# Mutating a minibinder against a 2'-5' RNA ligase family protein

The surface this binder covers is made largely of loops and nearby strands, where positively charged arginine and lysine side chains lie beside hydrophobic methionine, phenylalanine and tryptophan. It belongs to a 2'-5' RNA ligase family protein from Nitrososphaerota.

Target sequence: MFSIWVEPATKDAKYLLQIICNLGKKYHSNTFNPHITMYSGIRSVSDAKLAIQNCKDMRKFTVMATDLTFSDNLWKTVFVNVEKNQRLKQIHTTVKKNIRQSTKYRFNPHISLIYKKMGDSKKQEIIDGLKIKQKFTFDKISVITSSRNVEKWEVIDRVVLK

The starting design, a helical minibinder of 87 residues: SRYQREFLRLLRRLVGLVGDEDLEELLERLEEMEDADDFFDEAISEQVRIEQIAAASGSPEARRLFDQMADATEEYLAEEDPDFFNQ

Structure prediction before any mutation:
């Protein structure tokens, strides 16, 4: 099963990864690369690779964070909400067009900081203890092997936006 | 489990259609698995290889069997972890 991500530029990726690693140490969760999911549940690796190639002429872009929140969804344990963004929608639409099967994925862009089942009070403590900058540059679109085991997530293919 | 039975049924048909040794080995491993979560983890880890073998056969039926196997795997995941697709 494959996902397509957009990923921050190196400086912003290091900033987010430090937060992800610190939370992983404190709450005993796996670390992962910071990203926004554009599409998921993709069966065909060839469709996924072609989909990101159809985005290769797009330019790097800014994503504006709004707030931190949590949910009961393991895959949205504690996450950063982002402002509406034409480039994120354009990438999602372009990718979806190139995937010949429908998936259960619903487009809801966000930046996850931790994947861990925990009580709401702990999730709120994480939010209360964090300060997140607002502006992030995104410059990569990647194909990922995705699974319920975060440590097995692997980049299969990547396009770097100019 | 219902997932395991359906996946194995489809995999046996695919193996019979394309005769691939790697699929035969996978079939043998999966037939010996009791736990549905262990079975799912193995099936999902092998999904790329199964797709590639089905595609290389050039058979529309092999592609259809792969898609049905992937449908069964997604249904199991949706039942066990309904939020997984809302990452």
């Amino acid at each position: 099963m494959f996902s397509i991500w957009v990923e921050p530029a190196t400086k912003d990726a290091k900033y987010l990864l430090q937060i992800i690693c610190n939370l992983g140490k404190k709450y005993h969760s796996n670390t992962f690369n910071p990203h926004i999911t554009m599409y998921s549940g993709i069966r065909s690796v060839s469709d996924a690779k072609l989909a990101i190639q159809n985005c290769k002429d797009m330019r790097k872009f800014t994503v504006m964070a709004t707030d931190l929140t949590f949910s009961d969804n393991l895959w949205k344990t504690v996450f950063v909400n982002v402002e509406k963004n034409q480039r994120l929608k354009q990438i999602h639409t372009t990718v979806k067009k190139n995937i010949r099967q429908s998936t259960k994925y619903r487009f809801n862009p966000h930046i996850s900081l931790i994947y861990k089942k925990m009580g709401d009070s702990k999730k709120q403590e994480i939010i209360d203890g964090l300060k997140i900058k607002q502006k992030f540059t995104f410059d990569k679109i990647s194909v990922i092997t995705s699974s319920r085991n975060v440590e097995k997530w692997e980049v299969i293919d990547r396009v770097v936006l100019k | 489990s219902r997932y395991q039975r359906e996946f194995l049924r489809l995999l046996r048909r695919l193996v019979g259609l394309v005769g691939d040794e790697d699929l035969e080995e996978l079939l043998e491993r999966l037939e010996e698995m009791e736990d549905a979560d262990d079975f799912f983890d193995e099936a999902i880890s092998e999904q790329v290889r199964i797709e590639q073998i089905a595609a290389a056969s050039g058979s529309p039926e092999a592609r259809r069997l792969f898609d049905q196997m992937a449908d069964a795997t997604e249904e199991y995941l949706a039942e066990e972890d309904p939020d997984f697709f809302n990452q």

All structures and binding effects here are computed, and none has been tested at the bench. Each variant is built on the best design so far, the current lead, and compared with it.

Variant 1. Binder aspartate 71, in helix 4, forms a salt bridge with target Arg43 and is changed to glutamate. The variant shows poorer predicted binding. The model cannot place it reliably on the target, perhaps because the extra methylene moves the charge out of position.

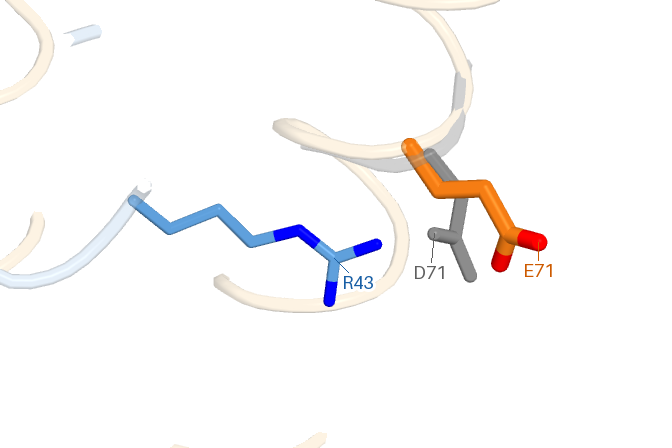
Aspartate 71 to glutamate beside target Arg43, with the old side chain gray, the new one orange and the target blue. These views use one predicted model apiece and draw its polar contacts as dashes; a bond that most other predictions lack is treated as absent in the text.

Variant 2. Phenylalanine 85 to proline replaces a helix 5 ring that rests against target Met1, Gly41 and Lys104. From what the model says, this likely diminishes binding sharply. No dependable complex emerges. Proline restricts the backbone and lacks an amide hydrogen, so it may distort this short helix.

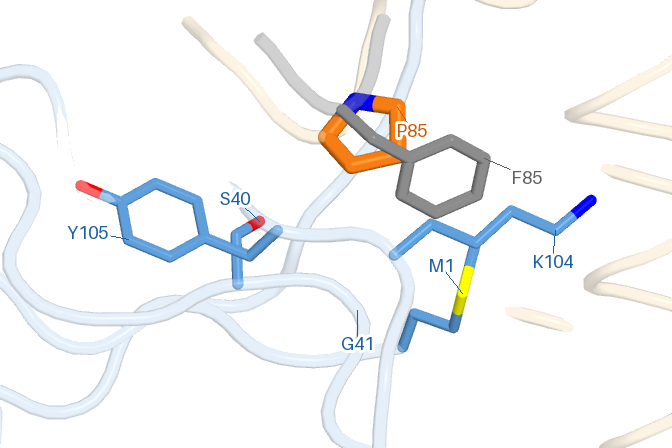
Phenylalanine 85 to proline, near target Met1, Gly41 and Lys104.

Variant 3. Leucine 8 to arginine alters a helix 1 position with no lasting target contact. Our model suggests that the mutation has little effect on recognition. Arginine also stays out of the interface, which probably explains the result, and the lead keeps its leucine.

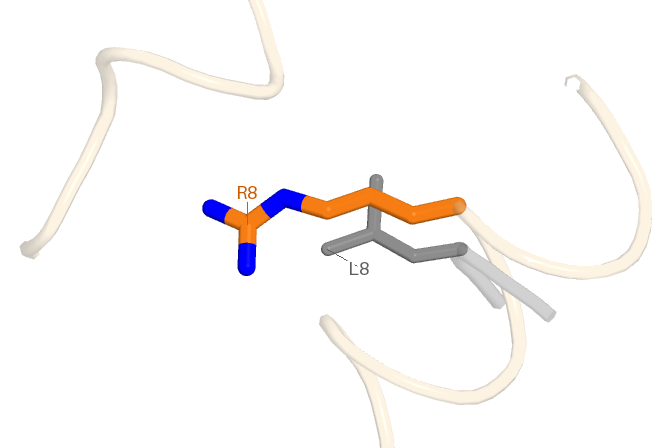
Leucine 8 to arginine, with no target residue close enough to draw.

Variant 4. Phenylalanine 40 to tyrosine, in helix 3, comes with phenylalanine 84 to leucine, in helix 5. Both original rings touch target Arg148, and the second also meets Trp75 and Ser147. Here's the takeaway for the pair: predicted binding deteriorates badly. The binder's placement becomes uncertain, and either the added hydroxyl or the lost ring could be responsible.

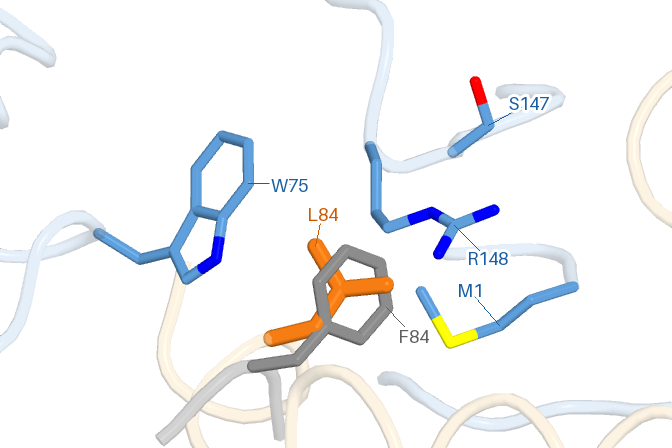
Phenylalanine 84 to leucine, among target Met1, Trp75, Ser147 and Arg148.

Variant 5. Phenylalanine 66 to lysine changes a helix 4 residue lying against target Arg43. This variant shows poorer binding in the model, with no trustworthy bound arrangement. Swapping an aromatic surface for a positive charge beside arginine plausibly costs packing and adds repulsion.

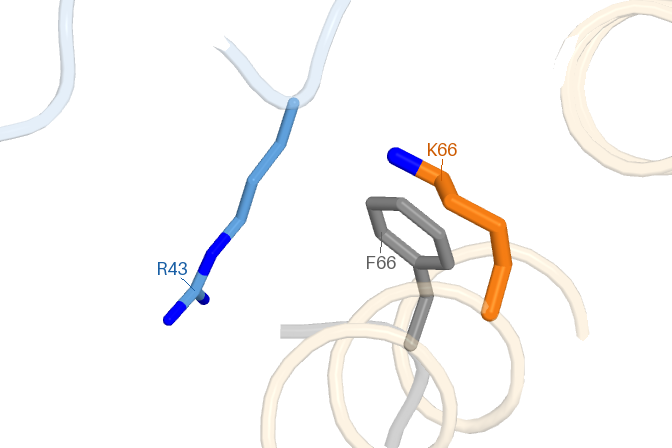
Phenylalanine 66 to lysine, beside target Arg43.

Variant 6. Helix 3 receives glutamate 51 to aspartate and glutamine 52 to tyrosine. The glutamate only grazes target Arg43 through Ser46, and the glutamine has no regular partner there. According to the model, the pair likely leaves binding about the same. Neither new residue holds a target contact, so little seems gained or lost, and neither is kept.

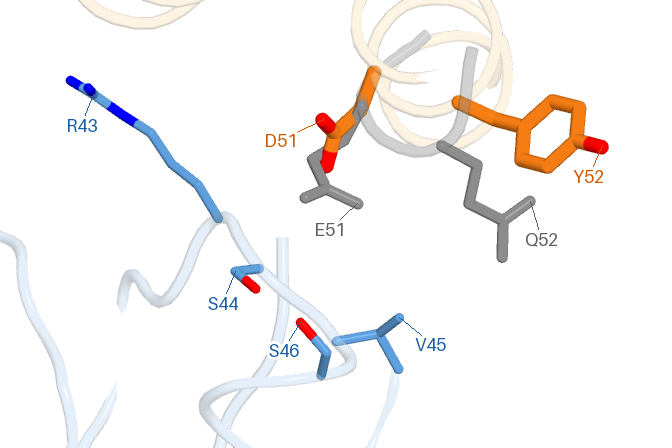
Glutamate 51 to aspartate and glutamine 52 to tyrosine, with target Arg43 through Ser46.

Variant 7. Aspartate 41 to glutamate, in helix 3, accompanies asparagine 86 to glutamine, in helix 5. The aspartate forms a salt bridge with target Arg148, while the asparagine brushes Asn73, Lys76, Arg106 and His110. Our model suggests that the pair enhances recognition, and both mutations enter the lead. Binder Glu41 keeps the bridge. Binder Gln86 hydrogen bonds to the backbone of target Lys104 and Arg106 and nestles against Tyr105 and Arg106. Its longer reach is an appealing explanation, but the two mutations are not tested separately.

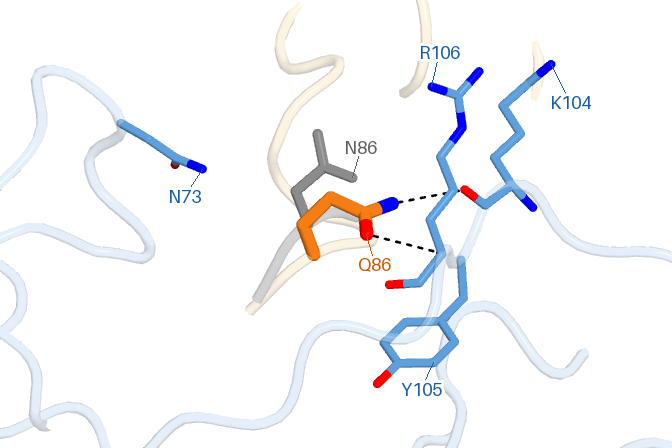
Asparagine 86 to glutamine, with target Asn73, Lys104, Tyr105 and Arg106.

Variant 8. Aspartate 37 to tryptophan, in helix 3, is combined with aspartate 71 to glutamate. The original acids pair with target Arg148 and Arg43, respectively. The takeaway here is that computed binding deteriorates steeply. No convincing complex forms, and disturbing either salt bridge might be the cause.

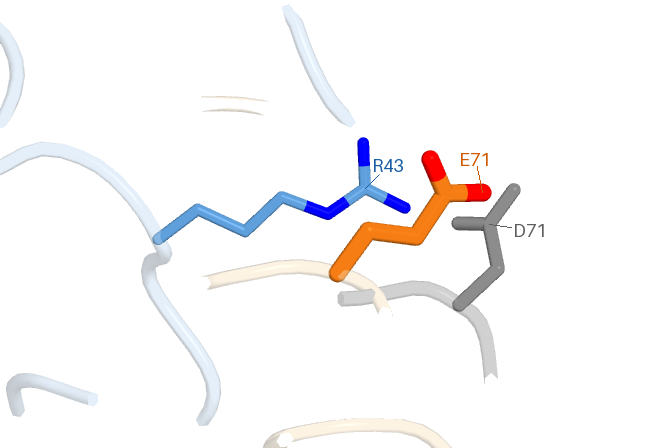
Aspartate 71 to glutamate, one of the paired mutations, near target Arg43.

Variant 9. Aspartate 71 to glutamate is now made alone on the current lead, again at the bridge to target Arg43. The variant shows far poorer predicted binding and cannot be placed with confidence. Length appears to matter here even when charge is preserved. This mutation could account for the previous result by itself, leaving the effect of tryptophan at binder position 37 unknown.

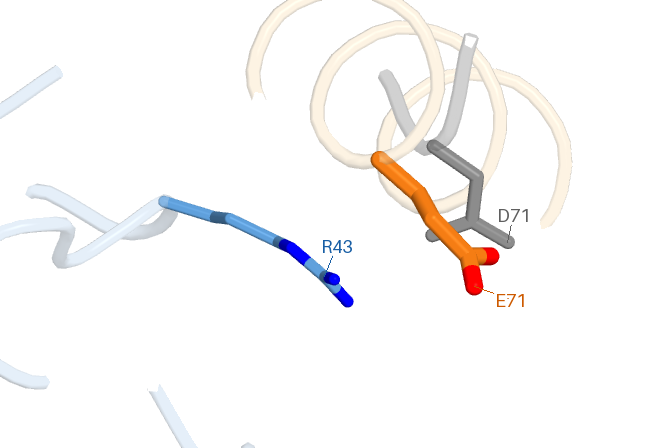
Aspartate 71 to glutamate, next to target Arg43.

Variant 10. Phenylalanine 85 to glutamine revisits the ring touching target Met1, Gly41 and Lys104. From what the model says, it likely has little effect on binding, and phenylalanine stays. Glutamine contacts target Ser40, Gly41, Lys104 and Tyr105, hydrogen bonding to the backbone of the latter two. Other hydrogen bonds appear, but the salt bridges from binder Glu41 and Glu74 disappear. Gains may offset losses, and the ring seems dispensable.

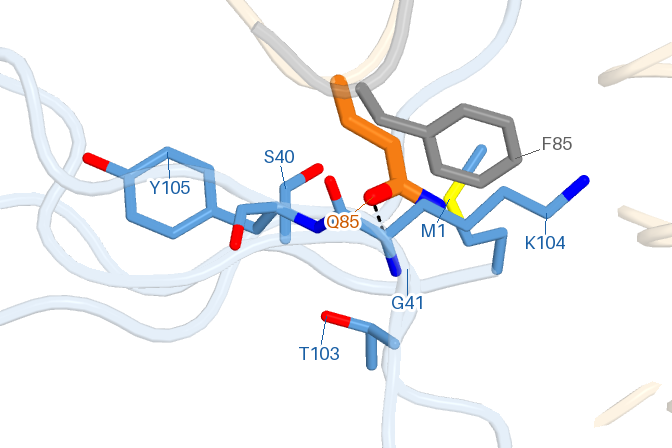
Phenylalanine 85 to glutamine, with target Met1, Ser40, Gly41, Lys104 and Tyr105.

Variant 11. Alanine 55 to isoleucine, in helix 3, joins alanine 78 to threonine, in helix 4. Only the second alanine steadily touches the target, at Lys104. Our model suggests that the pair hinders recognition. Threonine keeps that contact, isoleucine makes none that lasts, and hydrogen bonds appear elsewhere, so the contacts do not explain the decline.

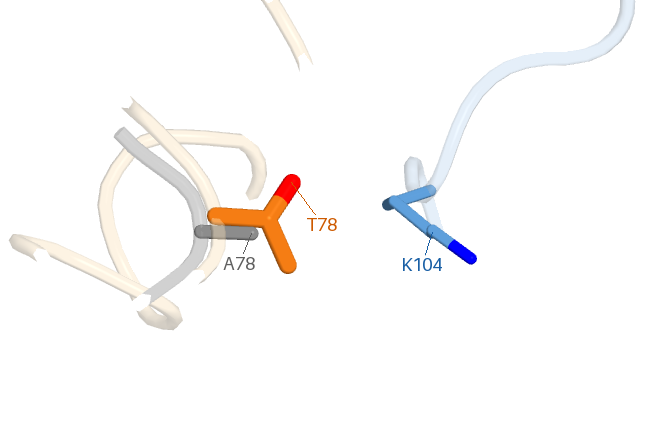
Alanine 78 to threonine, beside target Lys104.

Variant 12. Serine 1 to asparagine comes with glutamine 47 to methionine. The binder's terminal serine has no stable target contact, and the helix 3 glutamine skims target Arg43. Here's the takeaway: expected binding falls a long way. The model finds no reliable complex. Losing the glutamine's polar amide may matter, but such light contact offers no firm explanation.

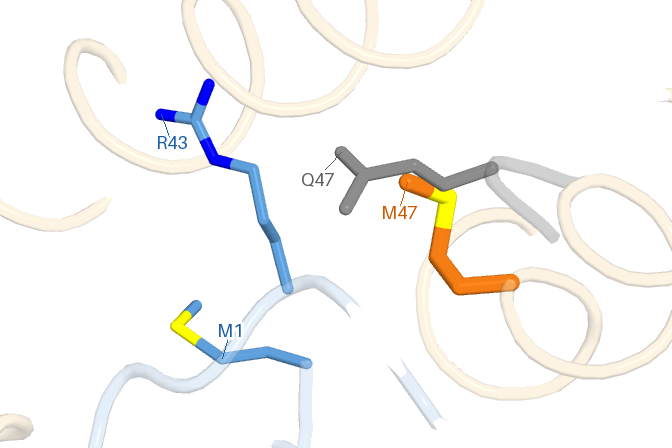
Glutamine 47 to methionine, near target Met1 and Arg43.

Variant 13. Glutamine 86 to isoleucine replaces the residue that hydrogen bonds to the backbone of target Lys104 and Arg106. The variant shows much poorer modeled binding, and its position on the target is unresolved. Isoleucine's branched hydrocarbon cannot make those bonds, which suggests that they help anchor helix 5.

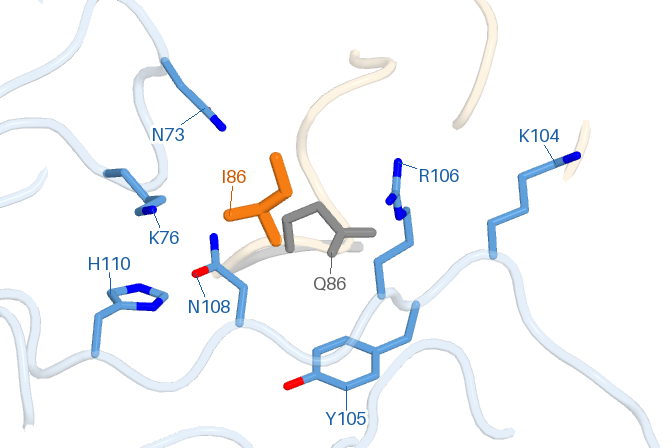
Glutamine 86 to isoleucine, with target Lys104, Tyr105, Arg106 and their neighbors.

Variant 14. Glutamate 51 to tyrosine changes a residue in marginal contact with target Arg43. Going by the model, this likely diminishes binding. Yet tyrosine hydrogen bonds to target Ser44 and Ser46 and leans on Ser44. The added contacts leave the loss unexplained.

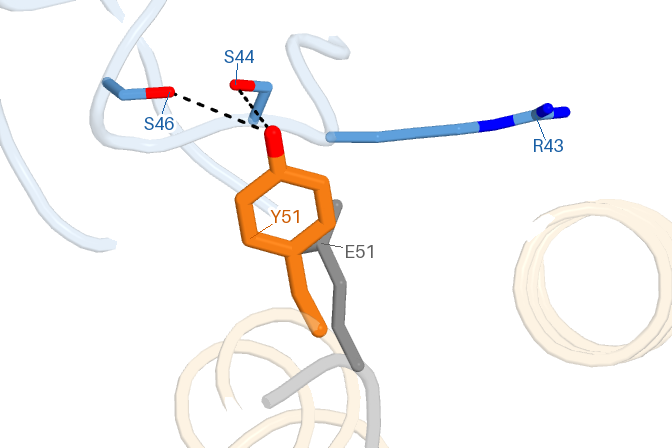
Glutamate 51 to tyrosine, with target Arg43, Ser44 and Ser46.

Variant 15. Glutamate 74 to aspartate shortens a helix 4 acid paired with target Arg43, while aspartate 81 to asparagine neutralizes a loop residue that touches and hydrogen bonds to target Trp75. Our model suggests that together they severely hinder recognition. No well-defined complex remains. Shorter reach, lost charge or both could be at fault.

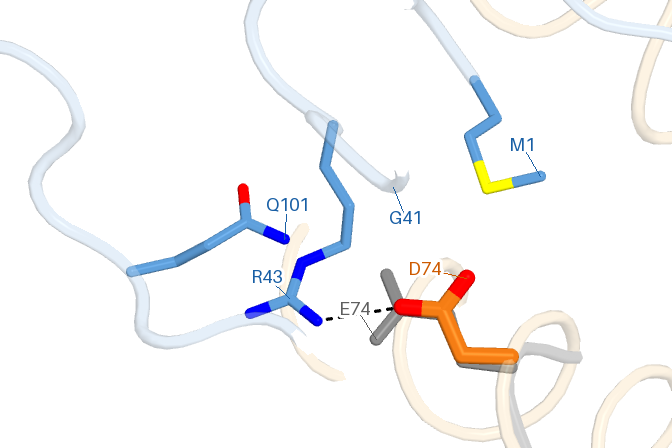
Glutamate 74 to aspartate, with target Met1, Gly41, Arg43 and Gln101.

Variant 16. Valine 48 to alanine changes a helix 3 residue that sits against target Phe2. Here's the takeaway for this mutation: predicted binding improves greatly, and it joins the lead. Alanine touches target Val45 instead. Binder Ile44 now reaches target Ser147, and binder Glu41 trades its salt bridge for hydrogen bonds to Ser147 and the Arg148 backbone. Although some packing on target Met1 and Lys104 is lost, the smaller side chain may let the helix settle more comfortably.

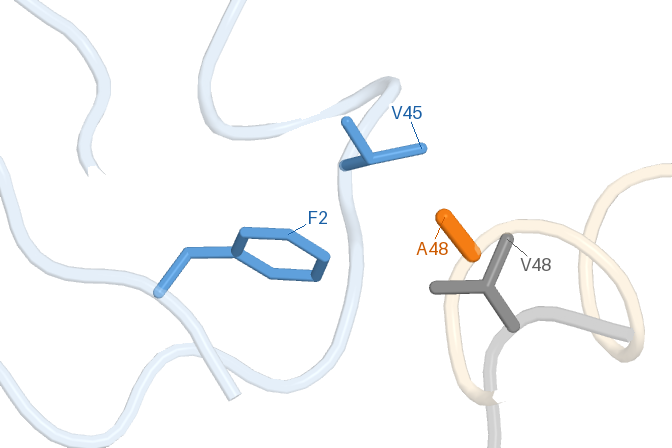
Valine 48 to alanine, with target Phe2 and Val45.

Variant 17. Isoleucine 44 to leucine moves a branch in a helix 3 side chain touching target Met1 and Ser147. From what the model says, this likely diminishes binding greatly. Leucine keeps both partners, but the contacts lost in variant 16 return, while binder Glu41 and Gln47 lose hydrogen bonds to the backbone of target Arg148 and Met1, respectively. The altered shape may undo the helix's new seating.

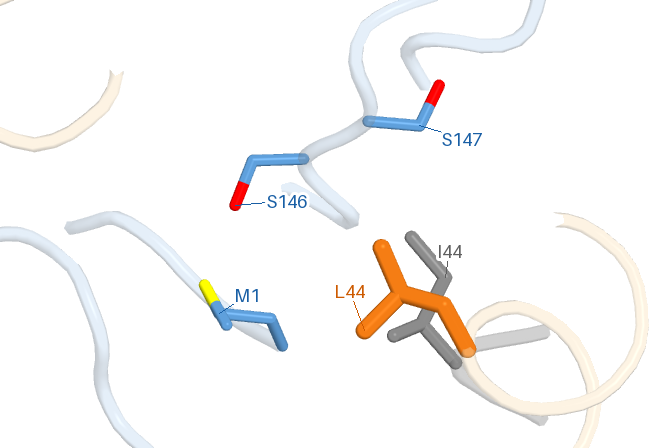
Isoleucine 44 to leucine, with target Met1, Ser146 and Ser147.

Variant 18. Glutamine 52 to arginine is paired with aspartate 81 to tryptophan. The glutamine grazes target Val45, while the aspartate hydrogen bonds to Trp75 and forms a salt bridge with Arg148. Our model suggests that the pair strongly hinders recognition. The new arginine finds no steady partner, and the tryptophan lies against target Arg148 without either polar interaction. Binder Phe84 also loses contact with target Trp75. Bulk and lost charge at position 81 are plausible causes, though neither mutation is isolated.

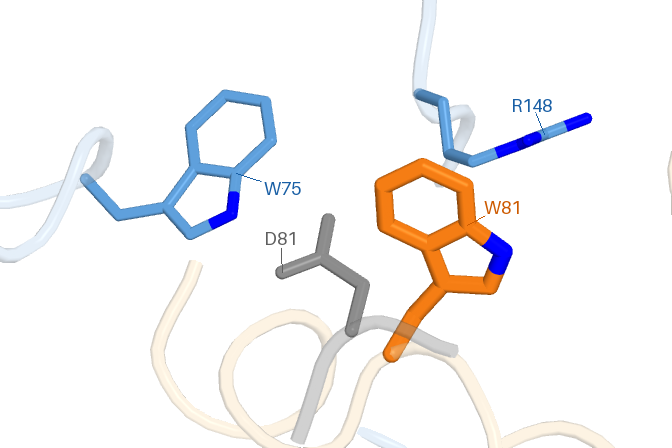
Aspartate 81 to tryptophan, with target Trp75 and Arg148.

The best design overall is variant 16, which carries aspartate 41 to glutamate, valine 48 to alanine and asparagine 86 to glutamine. It is predicted to bind far better than the start, with a confidently modeled interface.

Final sequence: SRYQREFLRLLRRLVGLVGDEDLEELLERLEEMEDADDFFEEAISEQARIEQIAAASGSPEARRLFDQMADATEEYLAEEDPDFFQQ

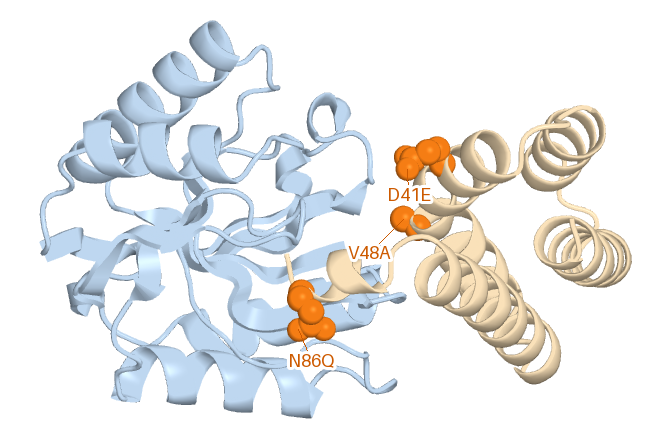
The final complex, with the target pale blue, the binder pale orange and the mutated side chains as orange spheres.

So what does this target want? The predictions favor acids and hydrophobic packing around two of its arginines. Target Arg43 pairs with binder Asp67, Asp71 and Glu74, with Phe66 and Ala70 alongside. Target Arg148 pairs with binder Asp37 and Asp81 and is flanked by Phe40, Leu77 and Phe84, while binder Glu41 holds its backbone. Among these binder positions, single mutations support the short acid at 71 and phenylalanine over lysine at 66. The others rest on modeled contacts or paired mutations.

Elsewhere on the binder, the predictions favor isoleucine at 44, a small residue at 48 and a glutamine at 86 that can reach the target's backbone. Position 85 accepts phenylalanine or glutamine. They argue against proline at 85, tyrosine at 51 and isoleucine at 86, and against assuming that a conservative swap is safe, since an extra methylene at 71 or a shifted branch at 44 is enough to weaken predicted binding sharply.